# Substitutions in a minibinder for an ArpU family regulator

The target is a phage transcriptional regulator of the ArpU family from Lactobacillus, or possibly one domain of it, and the starting design is a helical minibinder of 94 residues. All structures and binding outcomes here come from computation, not measurement.

Target sequence: MSDKTVMDAKTFFKTYFDRLIRISGYSFADLMPTNINNLQLRDNGYSNEIKQAERVIHCVAKAINDSKSEPRKPYKAILTGVYLKNELNWEVRNEIGYSNTRYYVLKKQALEEFAERFNYYAVQEGISSLIELS

Starting design: MEEEYRILLEFLKDFSFEELYRYIAAGYRKAFPDREFDKDVVDAAVDIVKEGIKNGNKIDFEKSKKLYDLTDEELELIKELLRKVYEEYEREEQ

In silico complex, binder last:
């Protein structure tokens, strides 16, 4: 019996994301917004596990690409810096020019928006029965 | 523990973020040899230490838990990490 996995976005990035990247055969760089037009499903006889990991990874890439990129809401820069470039929080904070306190408020908001957009794409990719983020 | 944190933070006050990260990361590996390395816990601990230094060598763990969106487990792990880092610092100073 298939059970849906529900977790917050922070937990997803911490505990599952790295393994899904490896299973899918993507690199973190493949998920950068600058590479969004290069994402394509690979239908070359891969196992169901690999195809599902690929669809989850596509949802991640699409959700990050759709994230706000505004001076007061630089969510895309935070998400790409922390989760795709594997930068430390102080490195990203310095790049976007925010105080420590304000940076963490923005990071929490970025993760909340990411979870909502991920779930939207999970419906479109046909994997909403497998995973839901909060 | 307030005095121990004050002493540790005074020692660490001139460390850069990179130096502090490396120091606390080394402490993590010594304190928790049976755990996988947790970059996020070490990263949060670094930010907590830097903020404590700015606040007169005082750490406000409840404020930090809220600010960094830490679970109870993460906060307790950071407290234990910093205690172990202090103990190692103290041992080396003997």
């Amino acid at each position: 019996m298939s059970d849906k996995t529900v977790m917050d976005a922070k937990t997803f990035f911490k505990t599952y994301f790295d393994r899904l990247i490896r299973i899918s055969g993507y690199s973190f760089a493949d998920l950068m917004p600058t590479n969004i037009n290069n994402l394509q499903l690979r239908d070359n006889g891969y196992s169901n596990e690999i195809k599902q990991a690929e669809r989850v990874i596509h949802c991640v890439a699409k959700a990050i690409n759709d994230s706000k990129s505004e001076p007061r809401k630089p969510y895309k820069a935070i998400l790409t810096g922390v989760y795709l470039k594997n930068e430390l929080n102080w490195e990203v904070r310095n790049e976007i020019g925010y105080s420590n306190t304000r940076y963490y408020v923005l990071k929490k908001q970025a993760l909340e928006e990411f979870a909502e957009r991920f779930n939207y794409y999970a419906v479109q990719e046909g994997i909403s029965s497998l995973i839901e983020l909060s | 523990m307030e005095e121990e944190y004050r002493i540790l933070l005074e020692f660490l006050k001139d460390f850069s973020f990179e130096e502090l990260y490396r120091y606390i990361a080394a402490g993590y590996r010594k304190a928790f040899p049976d755990r996988e390395f947790d970059k996020d816990v070490v990263d949060a601990a670094v930010d907590i230490v830097k903020e404590g230094i700015k606040n007169g060598n005082k750490i406000d763990f409840e404020k930090s838990k809220k600010l960094y969106d830490l679970t109870d487990e993460e906060l307790e792990l950071i407290k234990e990490l910093l205690r172990k880092v202090y103990e190692e610092y103290e041992r080396e100073e003997q």

The binder's helix 2 rests Phe17 on the target's Trp90 and Tyr21 on the target's Leu88. From helix 3, Lys39 and Asp43 hydrogen-bond to the target's Asn86 and Asn89, respectively, while Asp47 reaches its Arg93 and Tyr104. Helix 4 lays Leu67 and Tyr68 against that same tyrosine. The binder's Asp38, Asp69 and Glu74 form salt bridges with the target's Lys10, Lys14 and Lys108.

Each trial is made from, and compared with, the best design so far.

## Trial 1: Y5F and E51I

With Y5F and E51I, does the binder become less sticky toward the target? Yes, it is predicted to be much less sticky.

The binder's Tyr5, in helix 1, has no lasting target contact, and Glu51, in helix 3, only grazes the target's Asn100. Both substitutions remove polar groups, and the variant cannot be placed reliably on the target. Such sparse contacts do not explain the loss.

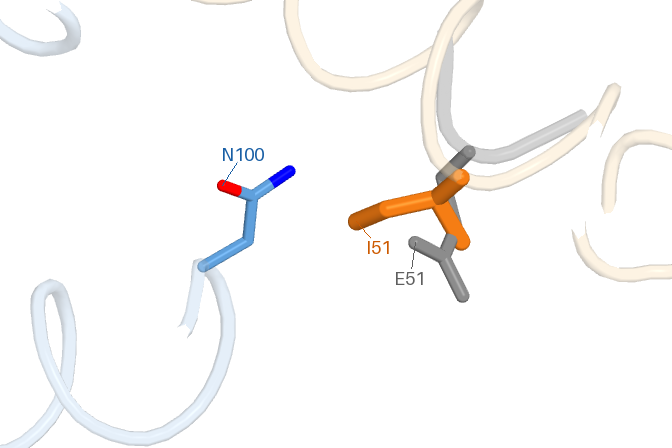
E51I beside the target's Asn100, with the old side chain in gray, the new one in orange and target residues in blue. In every panel, a dashed line is a polar contact in that particular model; the description keeps to bonds found in a majority of the models.

## Trial 2: D69Y and E74K

Would D69Y and E74K strengthen the binder's grip? No, the predicted grip is far weaker.

The binder's Asp69, in a loop, pairs with the target's Lys108, and Glu74, in helix 5, pairs with its Lys10 and Lys14. The variant has no dependable bound position. Removing one negative charge and reversing another probably suits these lysines poorly, though neither substitution can be singled out.

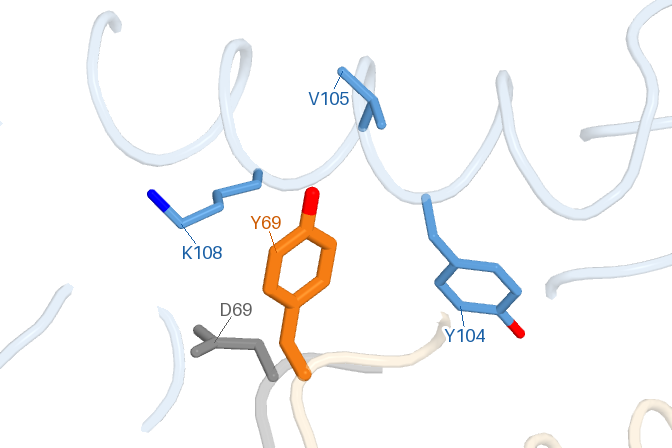
D69Y with the target's Tyr104, Val105 and Lys108.

## Trial 3: D38Q and L67N

Is the variant with D38Q and L67N worth pursuing? No, it is predicted to bind worse.

The binder's loop residue Asp38 forms a salt bridge with the target's Lys14, which neutral glutamine cannot do. Leu67 lies against the target's Thr101 and Tyr104, where asparagine would offer less nonpolar surface. Either could matter, and the variant's placement is uncertain.

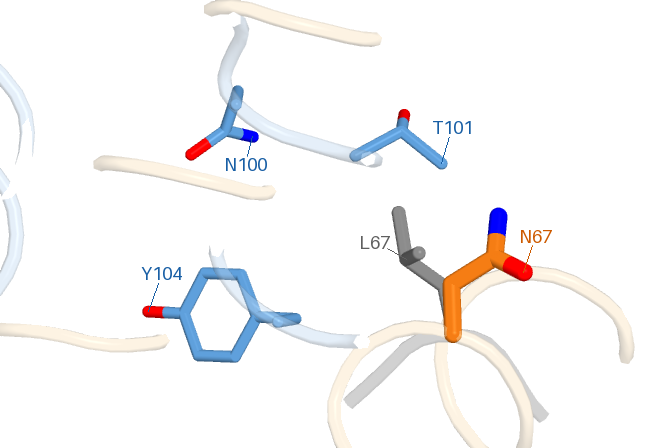
L67N with the target's Asn100, Thr101 and Tyr104.

## Trial 4: D43S and L67N

What is the likely effect of D43S with L67N? A loss in binding is predicted.

The binder's Asp43 nestles against the target's Leu88 and Asn89, hydrogen-bonding to the latter's side chain and backbone. Serine may be too short to do the same. No reliable complex emerges, and with L67N also present, the cause remains open.

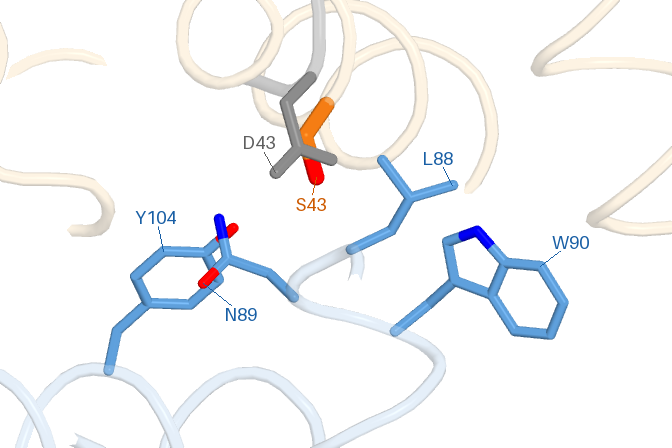
D43S with the target's Leu88, Asn89, Trp90 and Tyr104.

## Trial 5: E51I

Does E51I alone make the binder less sticky? Yes, predicted binding falls sharply.

This substitution is enough to leave the binder without a clear position on the target, so the loss in trial 1 does not require Y5F. Glu51's faint contact with the target's Asn100 does not account for an effect this large.

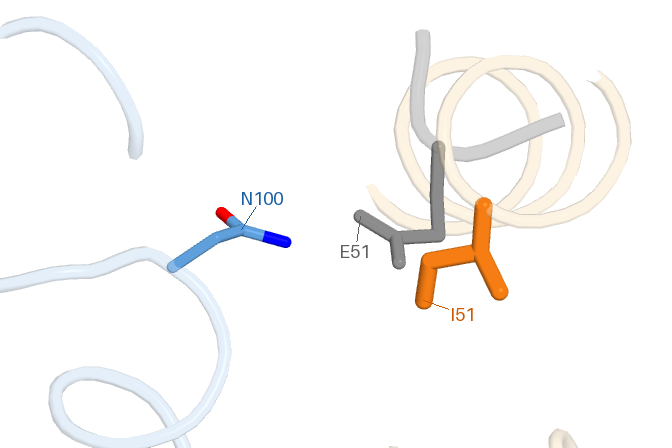
E51I next to the target's Asn100.

## Trial 6: F17D

Would F17D tighten the binder's hold? No, it is predicted to loosen it greatly.

The binder's Phe17 sets its ring against the target's Trp90. Aspartate gives up that ring, and no convincing complex forms. It also adds a negative charge near the target's Arg93, which already pairs with the binder's Asp47, so the two acids may repel each other.

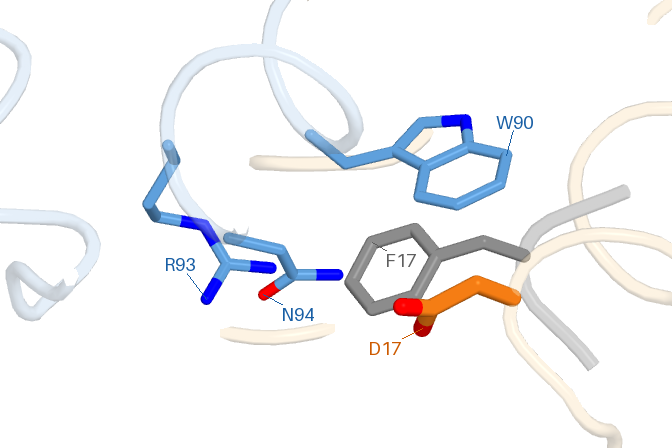
F17D with the target's Trp90, Arg93 and Asn94.

## Trial 7: K58E and Y68L

Is the combination of K58E and Y68L worth pursuing? Yes, it is predicted to bind better.

The binder's position 58, in a loop, makes no persistent target contact with either side chain. At position 68, leucine keeps tyrosine's packing against the target's Tyr104 but gives up its hydrogen bond to Asn100. The binder's Lys39 also stops leaning on the target's Leu88.

These contacts do not explain the gain. Leucine may fit more easily, or the added negative charge may suit this lysine-rich site. Both substitutions are carried forward.

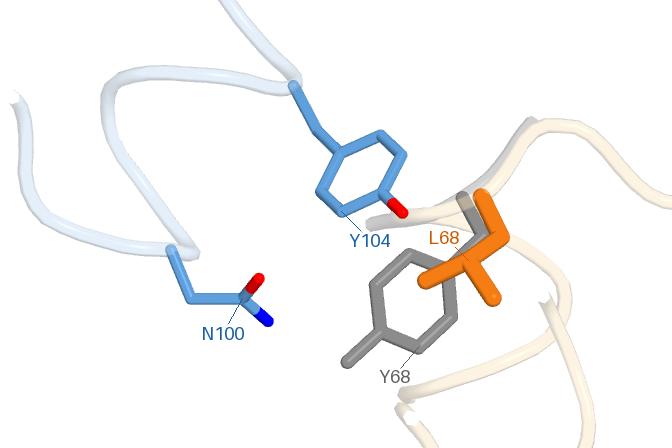
Y68L with the target's Asn100 and Tyr104.

## Trial 8: F17W

What is F17W likely to do? It is predicted to improve binding.

In the best design so far, Phe17 touches the target's Trp90 and Arg93. Tryptophan keeps these partners, and its broader ring plausibly covers them better, since aromatic faces suit both other rings and arginine's flat, charged tip. The binder's Asp47 also gains a hydrogen bond to the target's Asn100. F17W is carried forward.

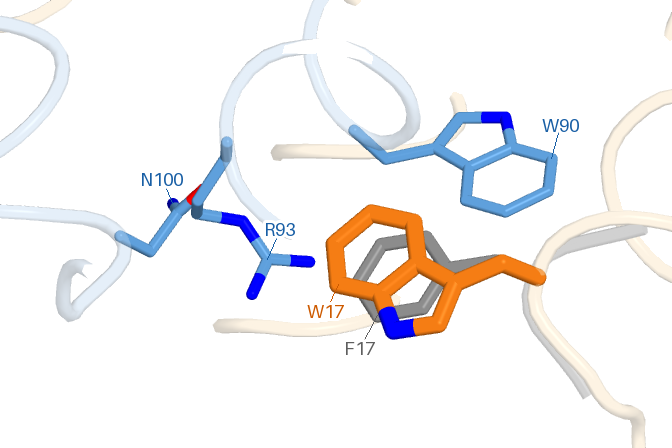
F17W with the target's Trp90, Arg93 and Asn100.

## Trial 9: E51I

With Trp17 in place, does E51I make the binder less sticky? Yes, far less sticky in the prediction.

Here the binder's Glu51 has no steady partner on the target, yet isoleucine again leaves the complex poorly defined. The contacts offer no explanation. One possibility is that a β-branched, nonpolar side chain is awkward at this point in helix 3.

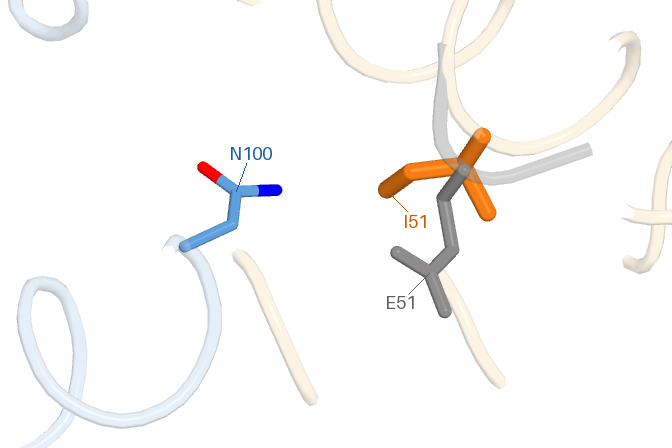
E51I near the target's Asn100.

## Trial 10: W17D and D47G

Would W17D and D47G strengthen the grip? Yes, the predicted grip is stronger.

Where Trp17 packs against the target's Trp90 and Arg93, Asp17 still touches Trp90, forms a salt bridge with Arg93 and hydrogen-bonds to Asn94. Gly47 gives up Asp47's contacts with the target's Tyr104 and bonds to Asn100 through its backbone. The binder's Tyr21, Lys39 and Asp43 gain packing against the target's Trp90, Leu88 and Asn89, respectively.

Why does Asp17 fare differently than in trial 6? Removing Asp47 may relieve repulsion and let helix 3 settle closer. This is an inference, since D47G is not tested alone and positions 58 and 68 also differ. Both substitutions are carried forward.

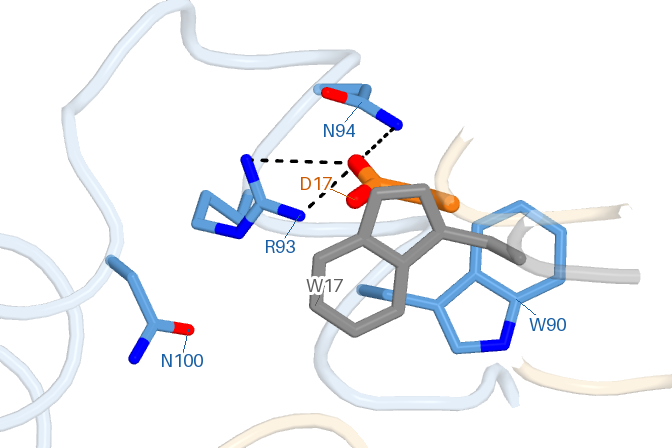
W17D with the target's Trp90, Arg93, Asn94 and Asn100.

## Trial 11: D17E

Is D17E worth pursuing for binding? No, it is predicted to bind far worse.

Glu17 keeps Asp17's contacts with the target's Trp90, Arg93 and Asn94. However, the binder's Tyr21 comes away from Trp90, and its Lys50 from Arg93. The extra methylene may hold the surfaces apart, so the same charge need not give the same fit.

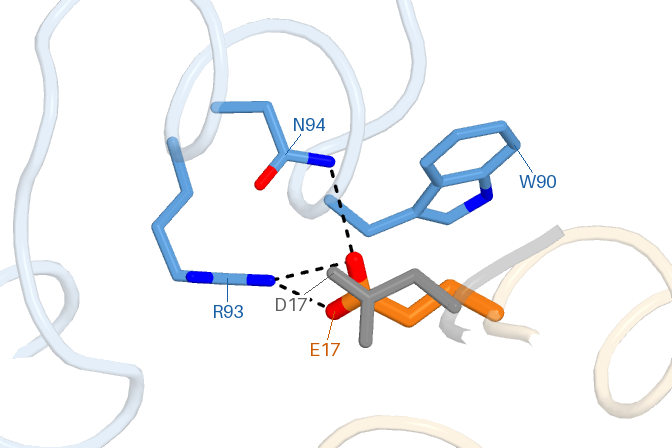
D17E with the target's Trp90, Arg93 and Asn94.

## Trial 12: K66R and E74R

What should we expect from K66R with E74R? A large loss in predicted binding.

The binder's Lys66, in helix 4, just brushes the target's Lys108, and arginine preserves its charge. E74R puts a positive group where Glu74 pairs with the target's Lys10. The variant has no trustworthy placement. Repulsion is a plausible cause, but the substitutions are not separated.

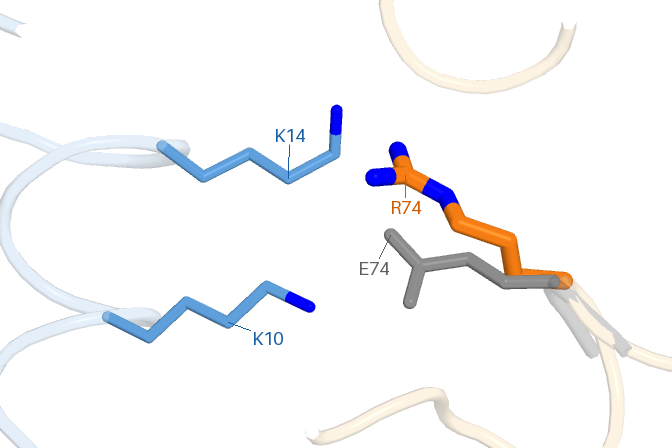
E74R with the target's Lys10 and Lys14, the variant being laid onto the earlier design's pose.

## Trial 13: E51I

With Asp17 and Gly47 present, does E51I reduce stickiness? Yes, the predicted drop is large.

The binder's Glu51 now hydrogen-bonds to the target's Asn100 and to both the side chain and backbone of Thr101. Isoleucine cannot make those bonds and scarcely reaches either residue. The binder's Lys54 also loses its bond to Thr101, and Lys50 its contact with the target's Arg93. These losses probably contribute, though isoleucine also fares badly in designs without Glu51's bonds.

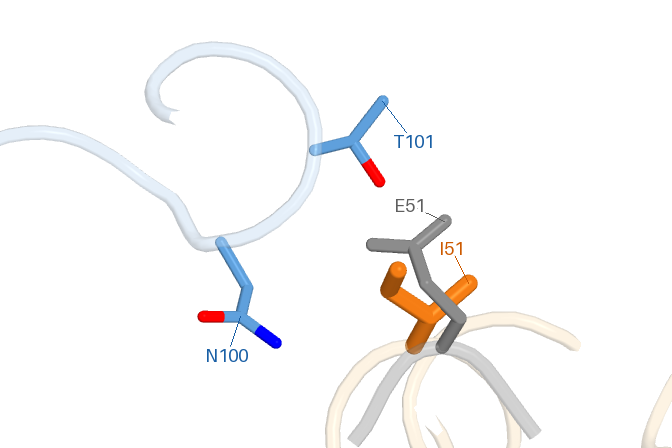
E51I with the target's Asn100 and Thr101.

## Trial 14: E51I and K54E

Would E51I together with K54E strengthen the hold? No, the predicted hold is weaker.

Ile51 trades glutamate's hydrogen bonds for packing against the target's Asn100 and Tyr104. Glu54, replacing a lysine bonded to the target's Thr101, touches Ser99 and bonds to the side chains and backbones of Asn100 and Thr101. The binder's Leu67 gains contact with the target's Val105, but Lys39, Gly47 and Lys50 lose their hold on Leu88, Asn100 and Arg93, respectively.

The loss is smaller than with E51I alone, suggesting that Glu54 partly takes over Glu51's role.

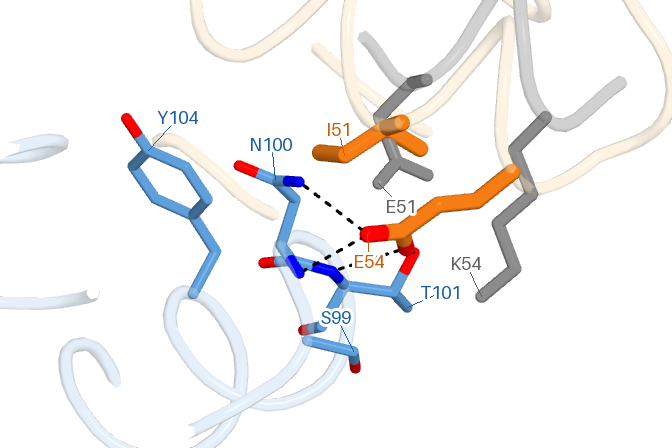
E51I and K54E with the target's Ser99, Asn100, Thr101 and Tyr104.

## Trial 15: Y21L and E51D

Are Y21L and E51D worth pursuing together? No, computed binding is much worse.

The binder's Tyr21 spans the target's Leu88 and Trp90, and leucine would cover less of that surface. Asp51 keeps glutamate's charge but may fall short of the target's Asn100 and Thr101. The bound arrangement is unresolved, and either substitution could be responsible.

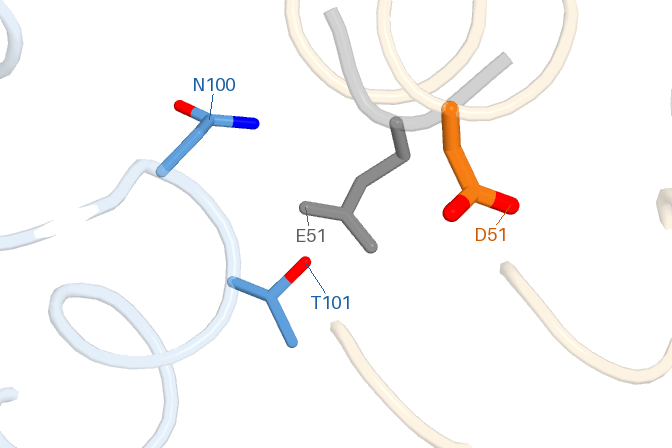
E51D with the target's Asn100 and Thr101.

## Trial 16: L68Y and E74K

What is the likely result of L68Y with E74K? A steep loss in binding is expected.

The binder's Leu68 rests on the target's Tyr104, with its backbone bonded to Lys10. Tyrosine restores the starting residue there, while E74K reverses the charge facing Lys10. No dependable complex results. The shared charge reversal with trials 2 and 12 suggests repulsion, though it is never tested alone.

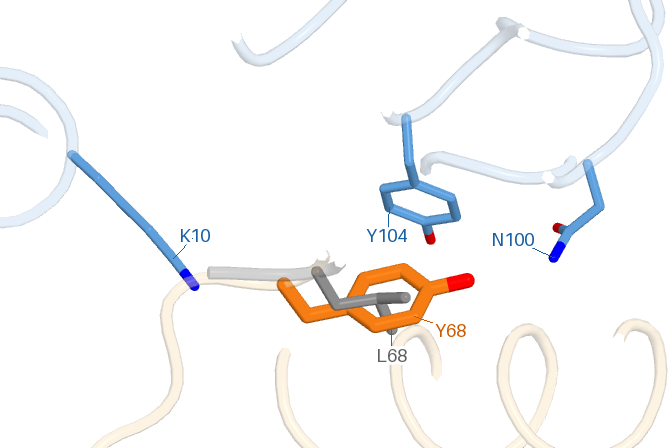
L68Y with the target's Lys10, Asn100 and Tyr104, the variant being laid onto the earlier design's pose.

## Trial 17: E51H

Does E51H leave the binder less sticky? Yes, it is predicted to be less sticky.

Histidine can form hydrogen bonds, but here it only skims the target's Asn100 and Thr101, which Glu51 holds. The binder's Lys54 also loses its bond to Thr101. Polarity alone seems insufficient without glutamate's reach and charge.

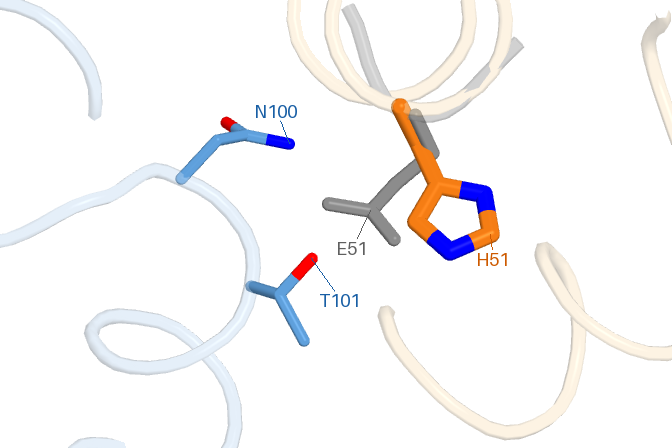
E51H with the target's Asn100 and Thr101.

## Trial 18: K39H and E74D

Would K39H and E74D firm up the grip? No, they are predicted to weaken it.

The binder's Lys39 bonds to the target's Asn86 and lies along Leu88, whereas His39 hardly meets Leu88 and makes no such bond. Asp74 fails to keep Glu74's salt bridge with the target's Lys10. Both replacements are shorter, so lost reach may matter at either position.

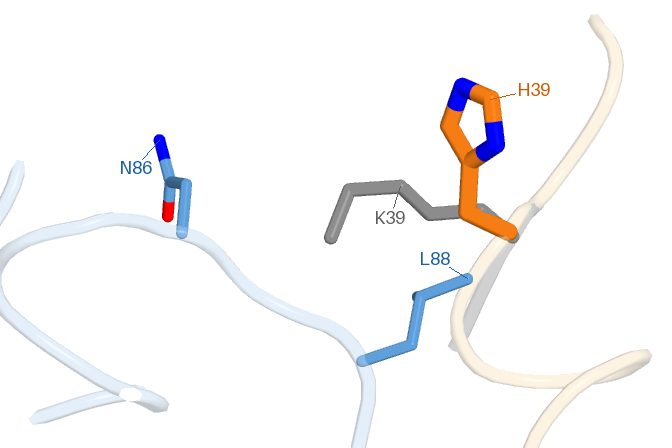
K39H with the target's Asn86 and Leu88.

## Trial 19: L68M and L70Q

Is the variant with L68M and L70Q worth pursuing? Not for binding, which is predicted to stay about the same.

Met68 preserves Leu68's packing on the target's Tyr104 and its backbone bond to Lys10, as a flexible nonpolar side chain readily can. The binder's loop position 70 makes only glancing contact with Lys10 as either leucine or glutamine. Neither substitution is kept.

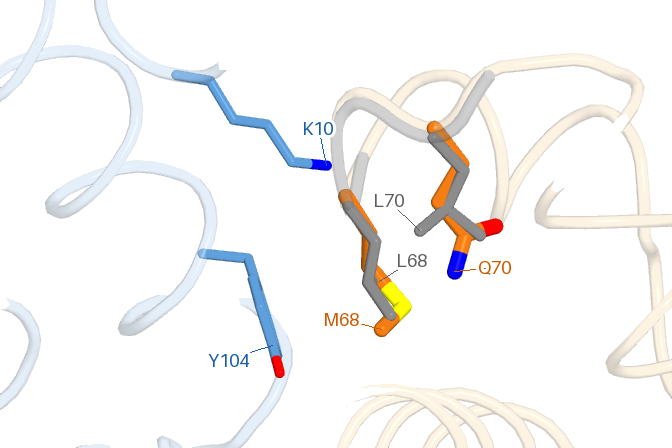
L68M and L70Q with the target's Lys10 and Tyr104.

## The best design overall

The design from trial 10 is the best overall. It differs from the start by F17D, D47G, K58E and Y68L, has a confidently modelled interface and is predicted to bind far better.

Final design: MEEEYRILLEFLKDFSDEELYRYIAAGYRKAFPDREFDKDVVDAAVGIVKEGIKNGNEIDFEKSKKLLDLTDEELELIKELLRKVYEEYEREEQ

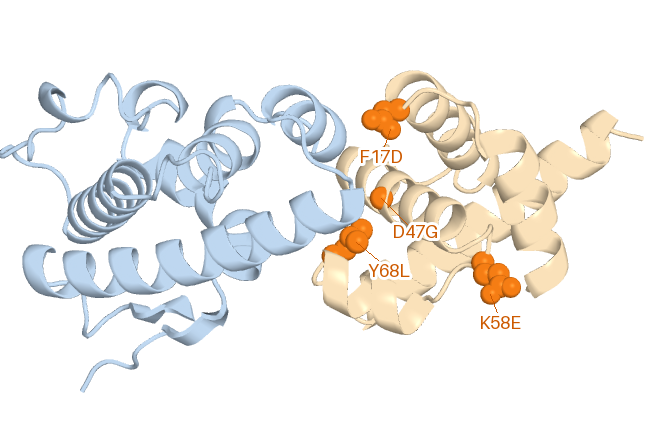
The whole final complex, with the target in pale blue, the binder in pale orange and the side chains that differ from the start as orange spheres.

## What this target wants from a binder

Around the target's Trp90, Arg93 and Asn94, the predictions favor a short acid at binder position 17, together with glycine at 47. With Asp47 present, they favor an aromatic residue at 17, and tryptophan over phenylalanine.

At the target's Asn100 and Thr101, they favor glutamate at binder position 51, with Lys54 alongside. The target's Tyr104 appears to suit nonpolar partners, namely Leu67 and either leucine or methionine at 68.

The predictions also favor keeping the binder's Tyr21 over the target's Leu88 and Trp90, Lys39 by Asn86, Asp43 by Asn89, and acids facing the lysines, such as Glu74 by Lys10 and Asp40 by Lys14. Support here is less direct, coming from combined substitutions or modelled contacts alone.

They disfavor isoleucine or histidine at 51, lengthening Asp17 to glutamate, and having aspartates at both 17 and 47. A positive or shortened side chain at 74 is probably also best avoided.